The target was a DUF6916 domain-containing protein from Chloroflexota.

Target sequence: MLDSLTSADFVPRLQEAFWLSYEPSAPAVEVELIEVTDLGDPPPAGYPIRRRPFSLVFRAPRTCHLPQRIYTLENHTLGQLDLFLVPIGPDSRGMCYEAVFT

Starting minibinder: QSAAERIVVSYMRPVLERFLRAIAYPRSEEEEVAVLRHYQRMFLEFAGGDPELEEVIYDVYSEFARRYLGLDLDLR

Co-folded model of the target and the binder:
């Protein structure tokens, strides 16, 4: 599943909620997908590139201080995704985390 | 440099540049190395065991670690 996703699967999910799980007994943390960014140029025709790399940025509540690690995120359309999230610091509205796909 | 090498470098460099945004947020040296190894592993899988491509990947990540993190790492 994760290996087959592209940025096109996430662009329609911009501004949608994802629910992040980090402990079985803790409530899920609601985060918002705020950026979808393709990285690098499109691959040339006939070249065996699996997909164009891309990144996602999620915004969590300002008080969120999750360490970097793999988290399970759930979205009502995409289902469950295991994403390595790297904290990238706050913006004006919350604490931001990035996941990179290659 | 082959076309495959140019393409791998062109994809790898933007991923590292995204990490430059992340390094302003404090984390331990161990955590910084873990991010670099995670991204590096993704590109090594792309190289498919080609030793010339792997060497390019190691060189780029080692230079990045030295230049931006101040770490002299052997990421092989």

All structures and binding effects described here were predicted by computation, and none should be taken as an experimental finding.

The first candidate was R27Q, in the loop between the binder's first two helices, where R27 hydrogen-bonded to target Q68 and to the backbone of P87. The swap was predicted to be neutral, and the starting design remained the baseline. Glutamine kept the bond to Q68 and rested against P87 without bonding to it, which suggested that the arginine's charge was dispensable.

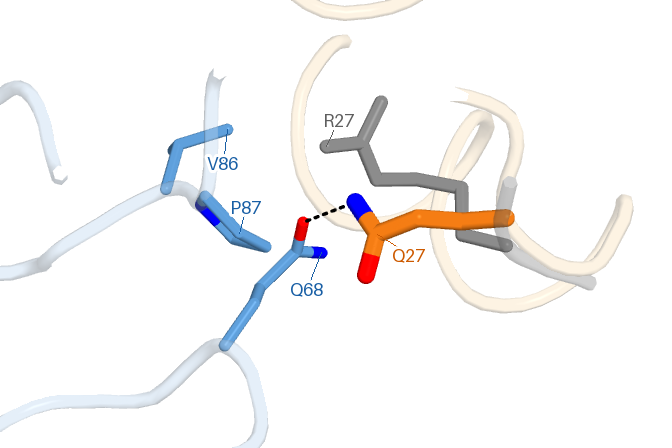
R27Q, with the old side chain in gray, the new one in orange, and target Q68, V86 and P87 in blue. These views use one predicted model apiece and draw its polar contacts as dashes; the text follows the consensus of the predictions, so the two can differ.

R18I+R21K changed two arginines on helix 1. R18 formed salt bridges with target E35 and E98, hydrogen-bonded to S55 and lay against L39, while R21 also paired with E98. Predicted affinity was about the same, so the baseline stood. I18 merely touched target E98, and K21 grazed I88. The lost salt bridges may have been worth little on balance, as is common when charged groups can be solvated instead.

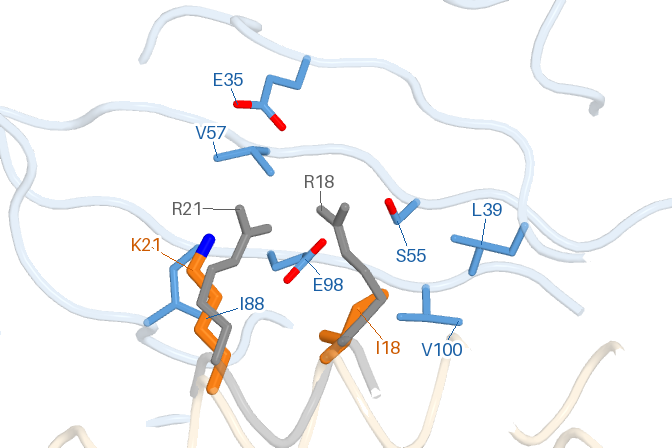
R18I+R21K among target E35, L39, S55, I88 and E98.

On helix 2, H38M replaced a histidine that sat against target F84. The modelled interaction got much stronger, and this candidate became the baseline. M38 touched the same ring, while nearby binder M42 gained a backbone hydrogen bond to target T102 and lost contact with F101. A flexible, nonpolar methionine probably fitted the phenyl ring better than the polar histidine had.

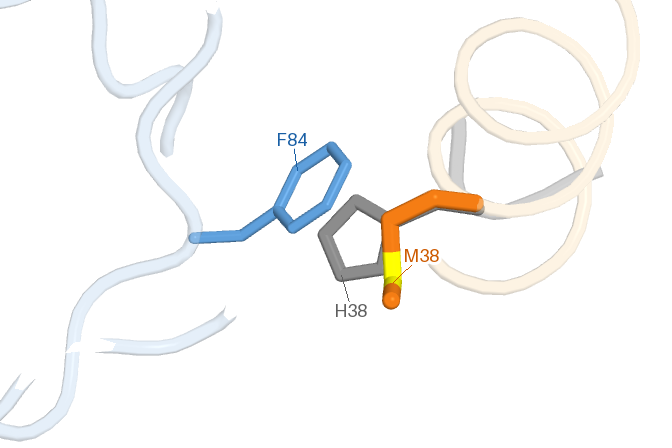
H38M beside target F84.

Y11Q altered a helix 1 tyrosine that contacted target G40, I49 and P53 and hydrogen-bonded to the backbone of D41. It was predicted to bind far worse than the H38M baseline. Glutamine preserved the D41 bond and the P53 contact but no longer reached G40 or I49. The ring's broad packing surface therefore seemed to supply something that the hydrogen bond alone could not.

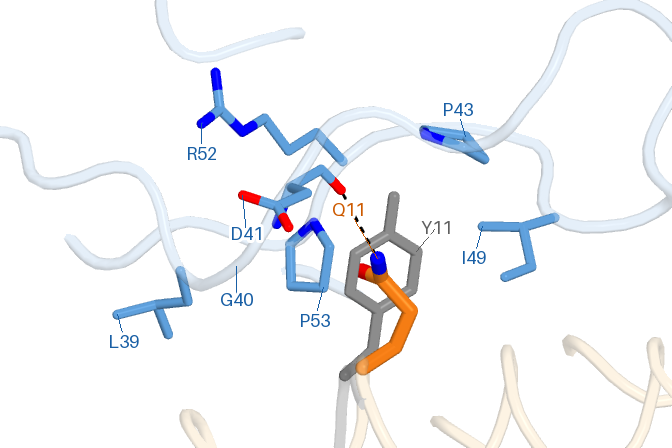
Y11Q with target G40, D41, I49 and P53.

Next came Y39R, at a helix 2 tyrosine lying against target F84 and V100. The calculation strongly disfavored it. Arginine kept V100 and lost F84, and new salt bridges from binder R18 and R21 to target E35 did not make up the difference. Putting a charge on this hydrophobic part of the target's strands was a likely cost.

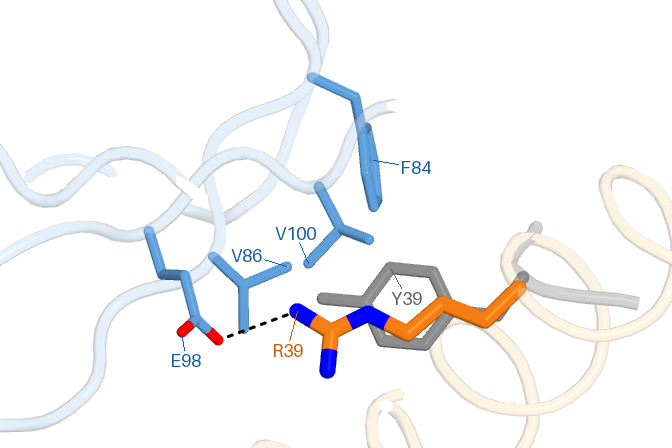
Y39R near target F84, V86, E98 and V100.

I7M+Y39N combined another swap of that tyrosine with one on helix 1, where I7 touched target P44 and Y47. Predicted affinity was much lower. The binder could not be placed reliably on the target, so there were no new contacts to interpret, and the damage could not be divided between the two swaps.

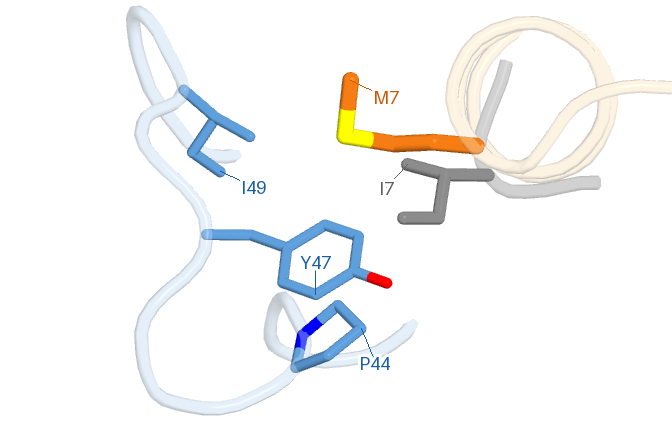
I7M, one swap of the pair, with target P44, Y47 and I49.

In M42Q, the residue exchanged was the helix 2 methionine that leaned on target T102 and bonded to it through its own backbone. This was predicted to be highly deleterious. Glutamine nevertheless stayed against T102 and hydrogen-bonded to both its side chain and its backbone. Those bonds may not have repaid the cost of stripping water from an amide where a nonpolar side chain had been.

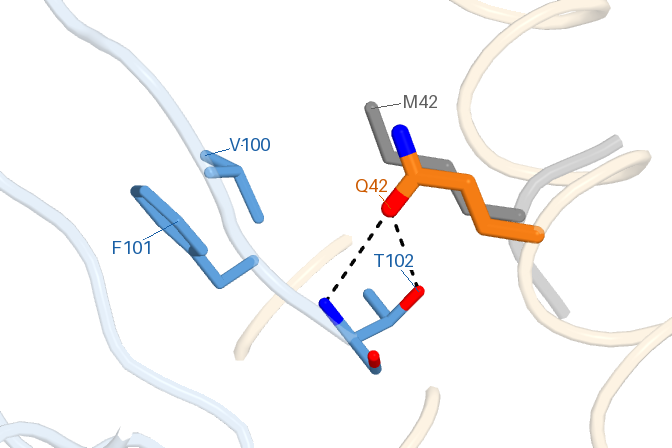
M42Q alongside target V100, F101 and T102.

M38V revisited the methionine that the baseline had placed against target F84. The modelled interaction became much weaker. Valine still touched the ring, but binder Y39 lost its own contact with F84, and binder M42 lost its bond to target T102. Hydrophobicity alone was apparently insufficient at position 38: a short, β-branched residue has less reach than methionine and is less comfortable in a helix.

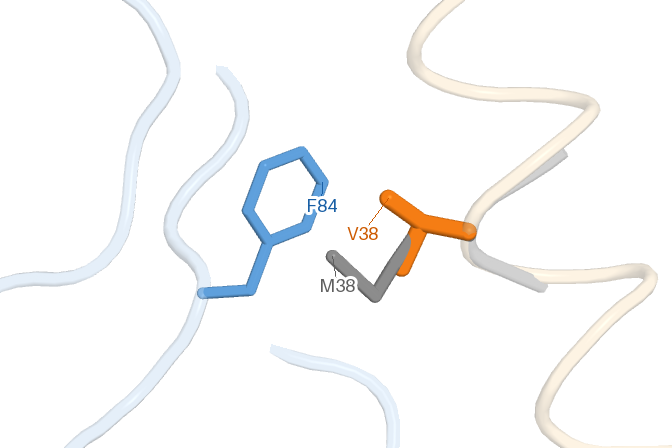
M38V next to target F84.

Y39W put a larger aromatic in place of the binder tyrosine spanning target F84 and V100. The candidate was predicted to bind much worse. Like arginine, tryptophan retained V100 and gave up F84. Since an uncharged ring had also failed, the position probably depended on size and shape as well as on chemistry.

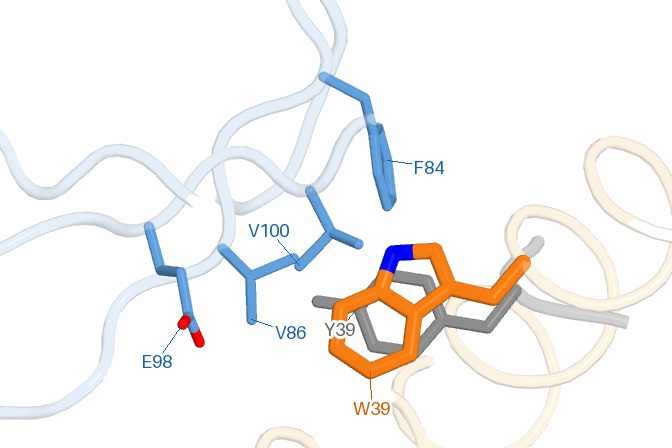
Y39W with target F84, V86, E98 and V100.

M42F introduced an aromatic ring where the binder's methionine met target T102. It was heavily disfavored, and the calculation produced no dependable bound arrangement. Contacts thus offered no explanation, although a rigid ring might not have fitted a space that suited a flexible chain.

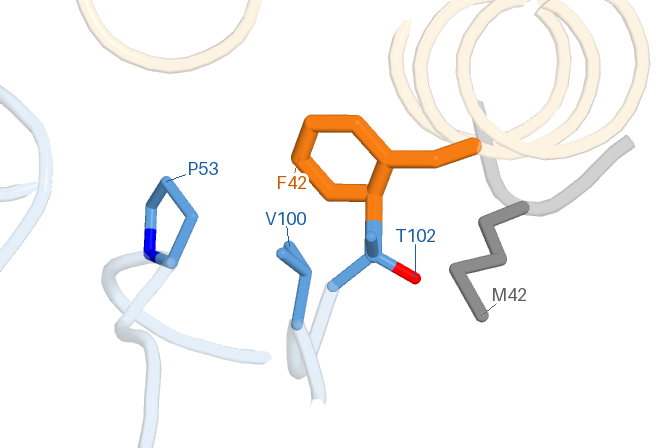
M42F shown with target P53, V100 and T102.

Near the start of helix 2, E31Y replaced a glutamate that touched target Q68 and bonded to it through the binder backbone. Predicted affinity was lower. Tyrosine kept that bond, added others to Q68, and spread onto target P67 and P87. Across the interface, however, binder Y11 lost its bond to target D41 and its contact with I49. The local gains may have come at the price of a shift in how the binder sat.

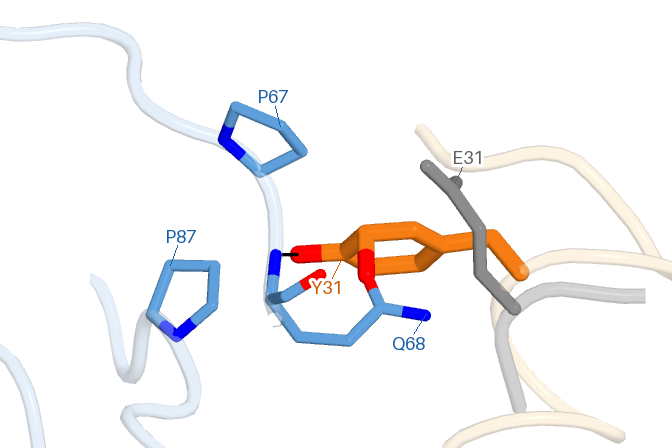
E31Y beside target P67, Q68 and P87.

R27Q+M42Q brought together two earlier swaps, at the loop arginine bonded to target Q68 and P87 and the methionine on target T102. The pair was predicted to be strongly deleterious, leaving H38M as the baseline. Q27 behaved as before, and Q42 bonded to T102 and also to the backbone of target V100. M42Q was the likelier cause, since it had been very costly alone, whereas R27Q had been neutral in the starting design.

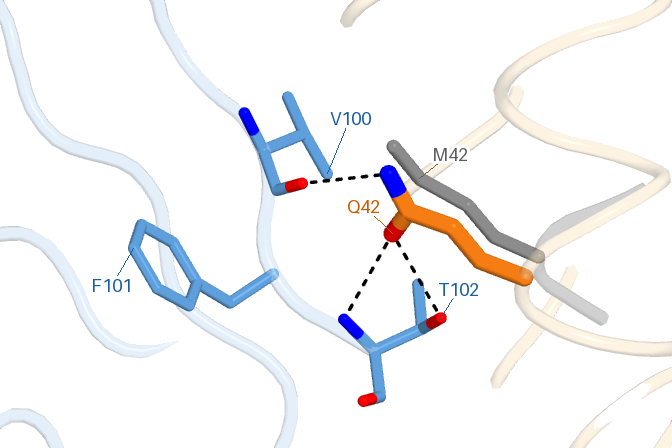
M42Q from the paired candidate, with target V100, F101 and T102.

V35L+V56T changed a helix 2 valine that rested on target F84 and V86, along with a helix 3 valine that had no persistent target contact. This candidate was predicted to bind better, and both swaps joined H38M in the baseline. L35 touched the same two residues, and T56 remained without a stable partner. The gain came even though binder Y39 lost contact with target F84 and binder M42 lost its bond to target T102. Leucine plausibly filled the hydrophobic patch better and suited the helix, but neither swap was tested alone.

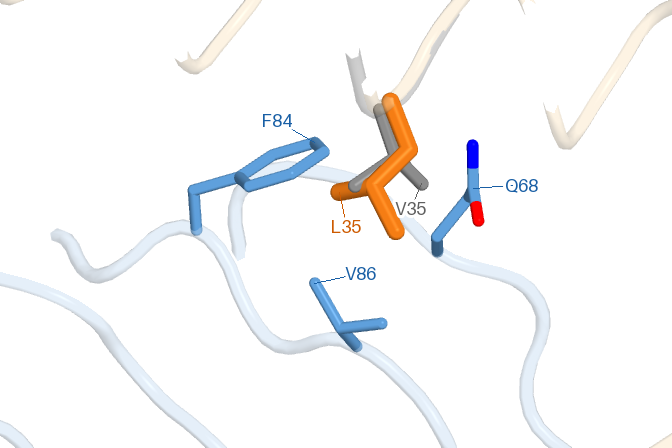
V35L with target Q68, F84 and V86.

Y25N+L35F altered that new leucine on target F84 and V86, together with the binder's loop tyrosine, which covered target P87, I88, G89, P90 and M95. The modelled interaction got far weaker. Asparagine only brushed P87, while phenylalanine kept F84 but traded V86 for target Q68. Uncovering the broad surface beneath the tyrosine looked costly, though the bulkier residue at position 35 could also have contributed.

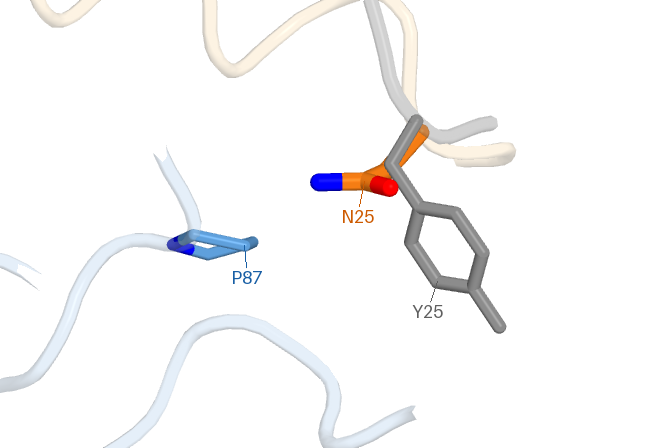
Y25N near target P87, with the previous binder superposed on the new pose.

In Y11N+M38F, the swaps fell on the tyrosine that engaged target G40, D41, I49 and P53 and on the methionine against target F84. The calculation disfavored the combination. Much like glutamine earlier, N11 held the D41 backbone bond and P53 but lost G40 and I49, while F38 stayed on F84. Losing the tyrosine ring was a reasonable explanation, and the effect of phenylalanine itself remained unresolved.

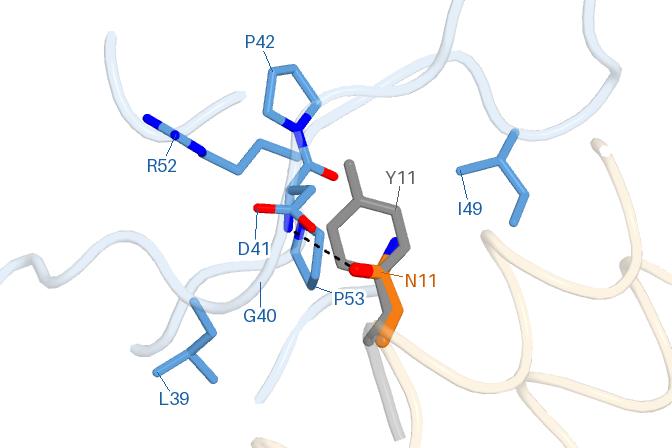
Y11N among target G40, D41, I49 and P53.

Y39R was then tried on the baseline containing L35, in which the tyrosine's only steady partner was target V100. Predicted affinity dropped sharply. Arginine kept V100 and this time formed a salt bridge with target E98, but binder L35 came off target F84. Even with a countercharge available, arginine seemed a poor neighbor for this hydrophobic cluster.

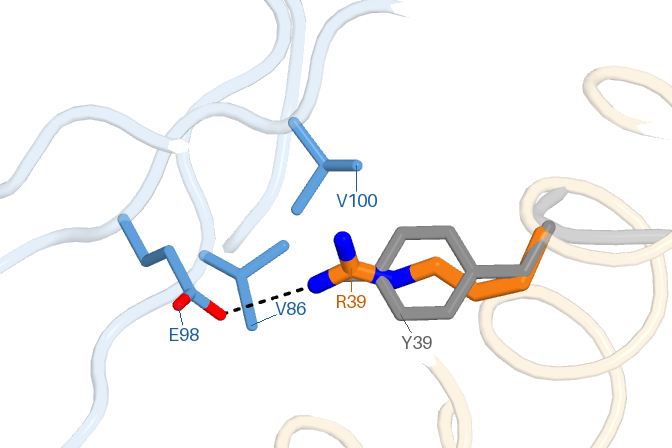
Y39R with target V86, E98 and V100.

Y25W enlarged the loop aromatic that lay across target P87, I88, G89, P90 and M95. The swap was predicted to be beneficial and was carried into the baseline. Tryptophan covered the same residues, binder M42 regained its backbone bond to target T102, and binder F46 picked up target P53 and T102. Proline rings and exposed glycine backbone make good surfaces for a flat aromatic, so the larger indole probably covered this stretch more fully, perhaps also helping to seat helix 2.

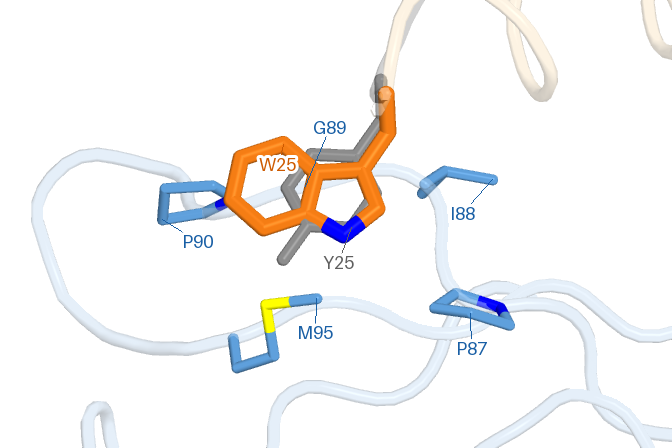
Y25W over target P87, I88, G89, P90 and M95.

Back on helix 1, I7F replaced the isoleucine in contact with target P44 and Y47. This candidate was predicted to bind far worse. F7 left P44, touched target Y47 and I49, and made a backbone hydrogen bond to Y47. Meanwhile binder Y11 lost target G40, binder F46 lost target P53, and the bond from binder M42 to target T102 disappeared. The ring may have been too bulky to lie against this loop without displacing other contacts.

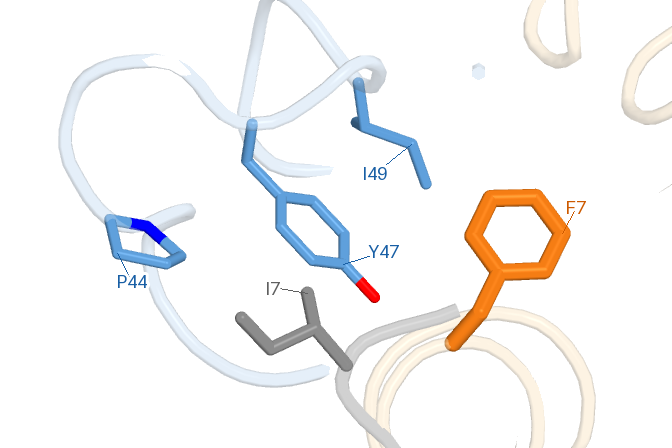
I7F beside target P44, Y47 and I49.

F43I exchanged a helix 2 phenylalanine that touched target T102. The modelled interaction got weaker, and the baseline was retained. Isoleucine made no lasting contact with the target, and binder V15 also lost its contact with target V100. The ring probably both reached the target and supported the packing of its neighbors.

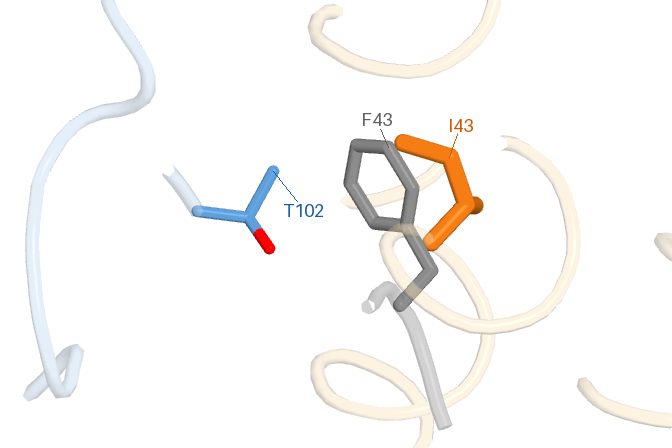
F43I near target T102.

The best design overall was Y25W+V35L+H38M+V56T. It was predicted to bind far better than the starting minibinder, and its interface was modelled with confidence.

Final sequence: QSAAERIVVSYMRPVLERFLRAIAWPRSEEEEVALLRMYQRMFLEFAGGDPELEETIYDVYSEFARRYLGLDLDLR

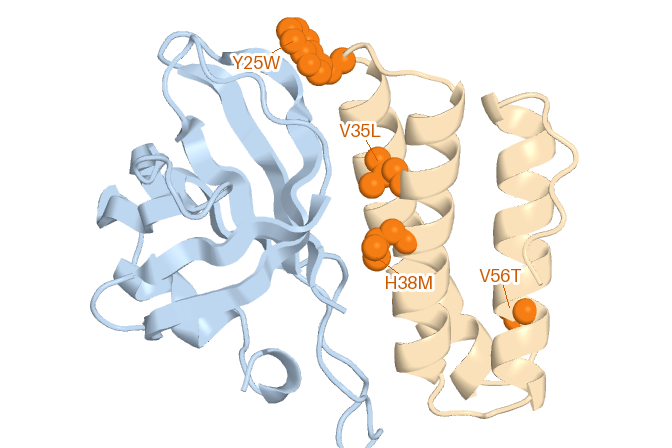
The final complex, with the target in pale blue, the binder in pale orange, and the side chains changed from the start as orange spheres.

Taken together, the predictions favored a binder that covered the target's strands and neighboring loops with well-fitted nonpolar side chains. Binder position 25 did best with a large aromatic, tryptophan, over target P87 through P90 and M95. Around target F84 and V86, the preferred binder residues were methionine at 38 and leucine at 35, the latter introduced only alongside V56T. Toward target V100 and T102, the calculation favored keeping tyrosine at 39, flexible methionine at 42 and phenylalanine at 43. Along the target loop from G40 to P53, it favored isoleucine at 7 and tyrosine at 11, which combined ring packing with a hydrogen bond to the target backbone. The binder's arginines at 18, 21 and 27 tolerated the replacements tried in the starting design.

The swaps to avoid, by these predictions, were those that put polar or charged residues at packing positions, shortened the side chain at 38 or 43, or forced bulkier rings into 7, 39 or 42. Added hydrogen bonds and salt bridges did not rescue such candidates. Predicted affinity rose when a side chain kept its existing target partners and, apparently, fitted them better.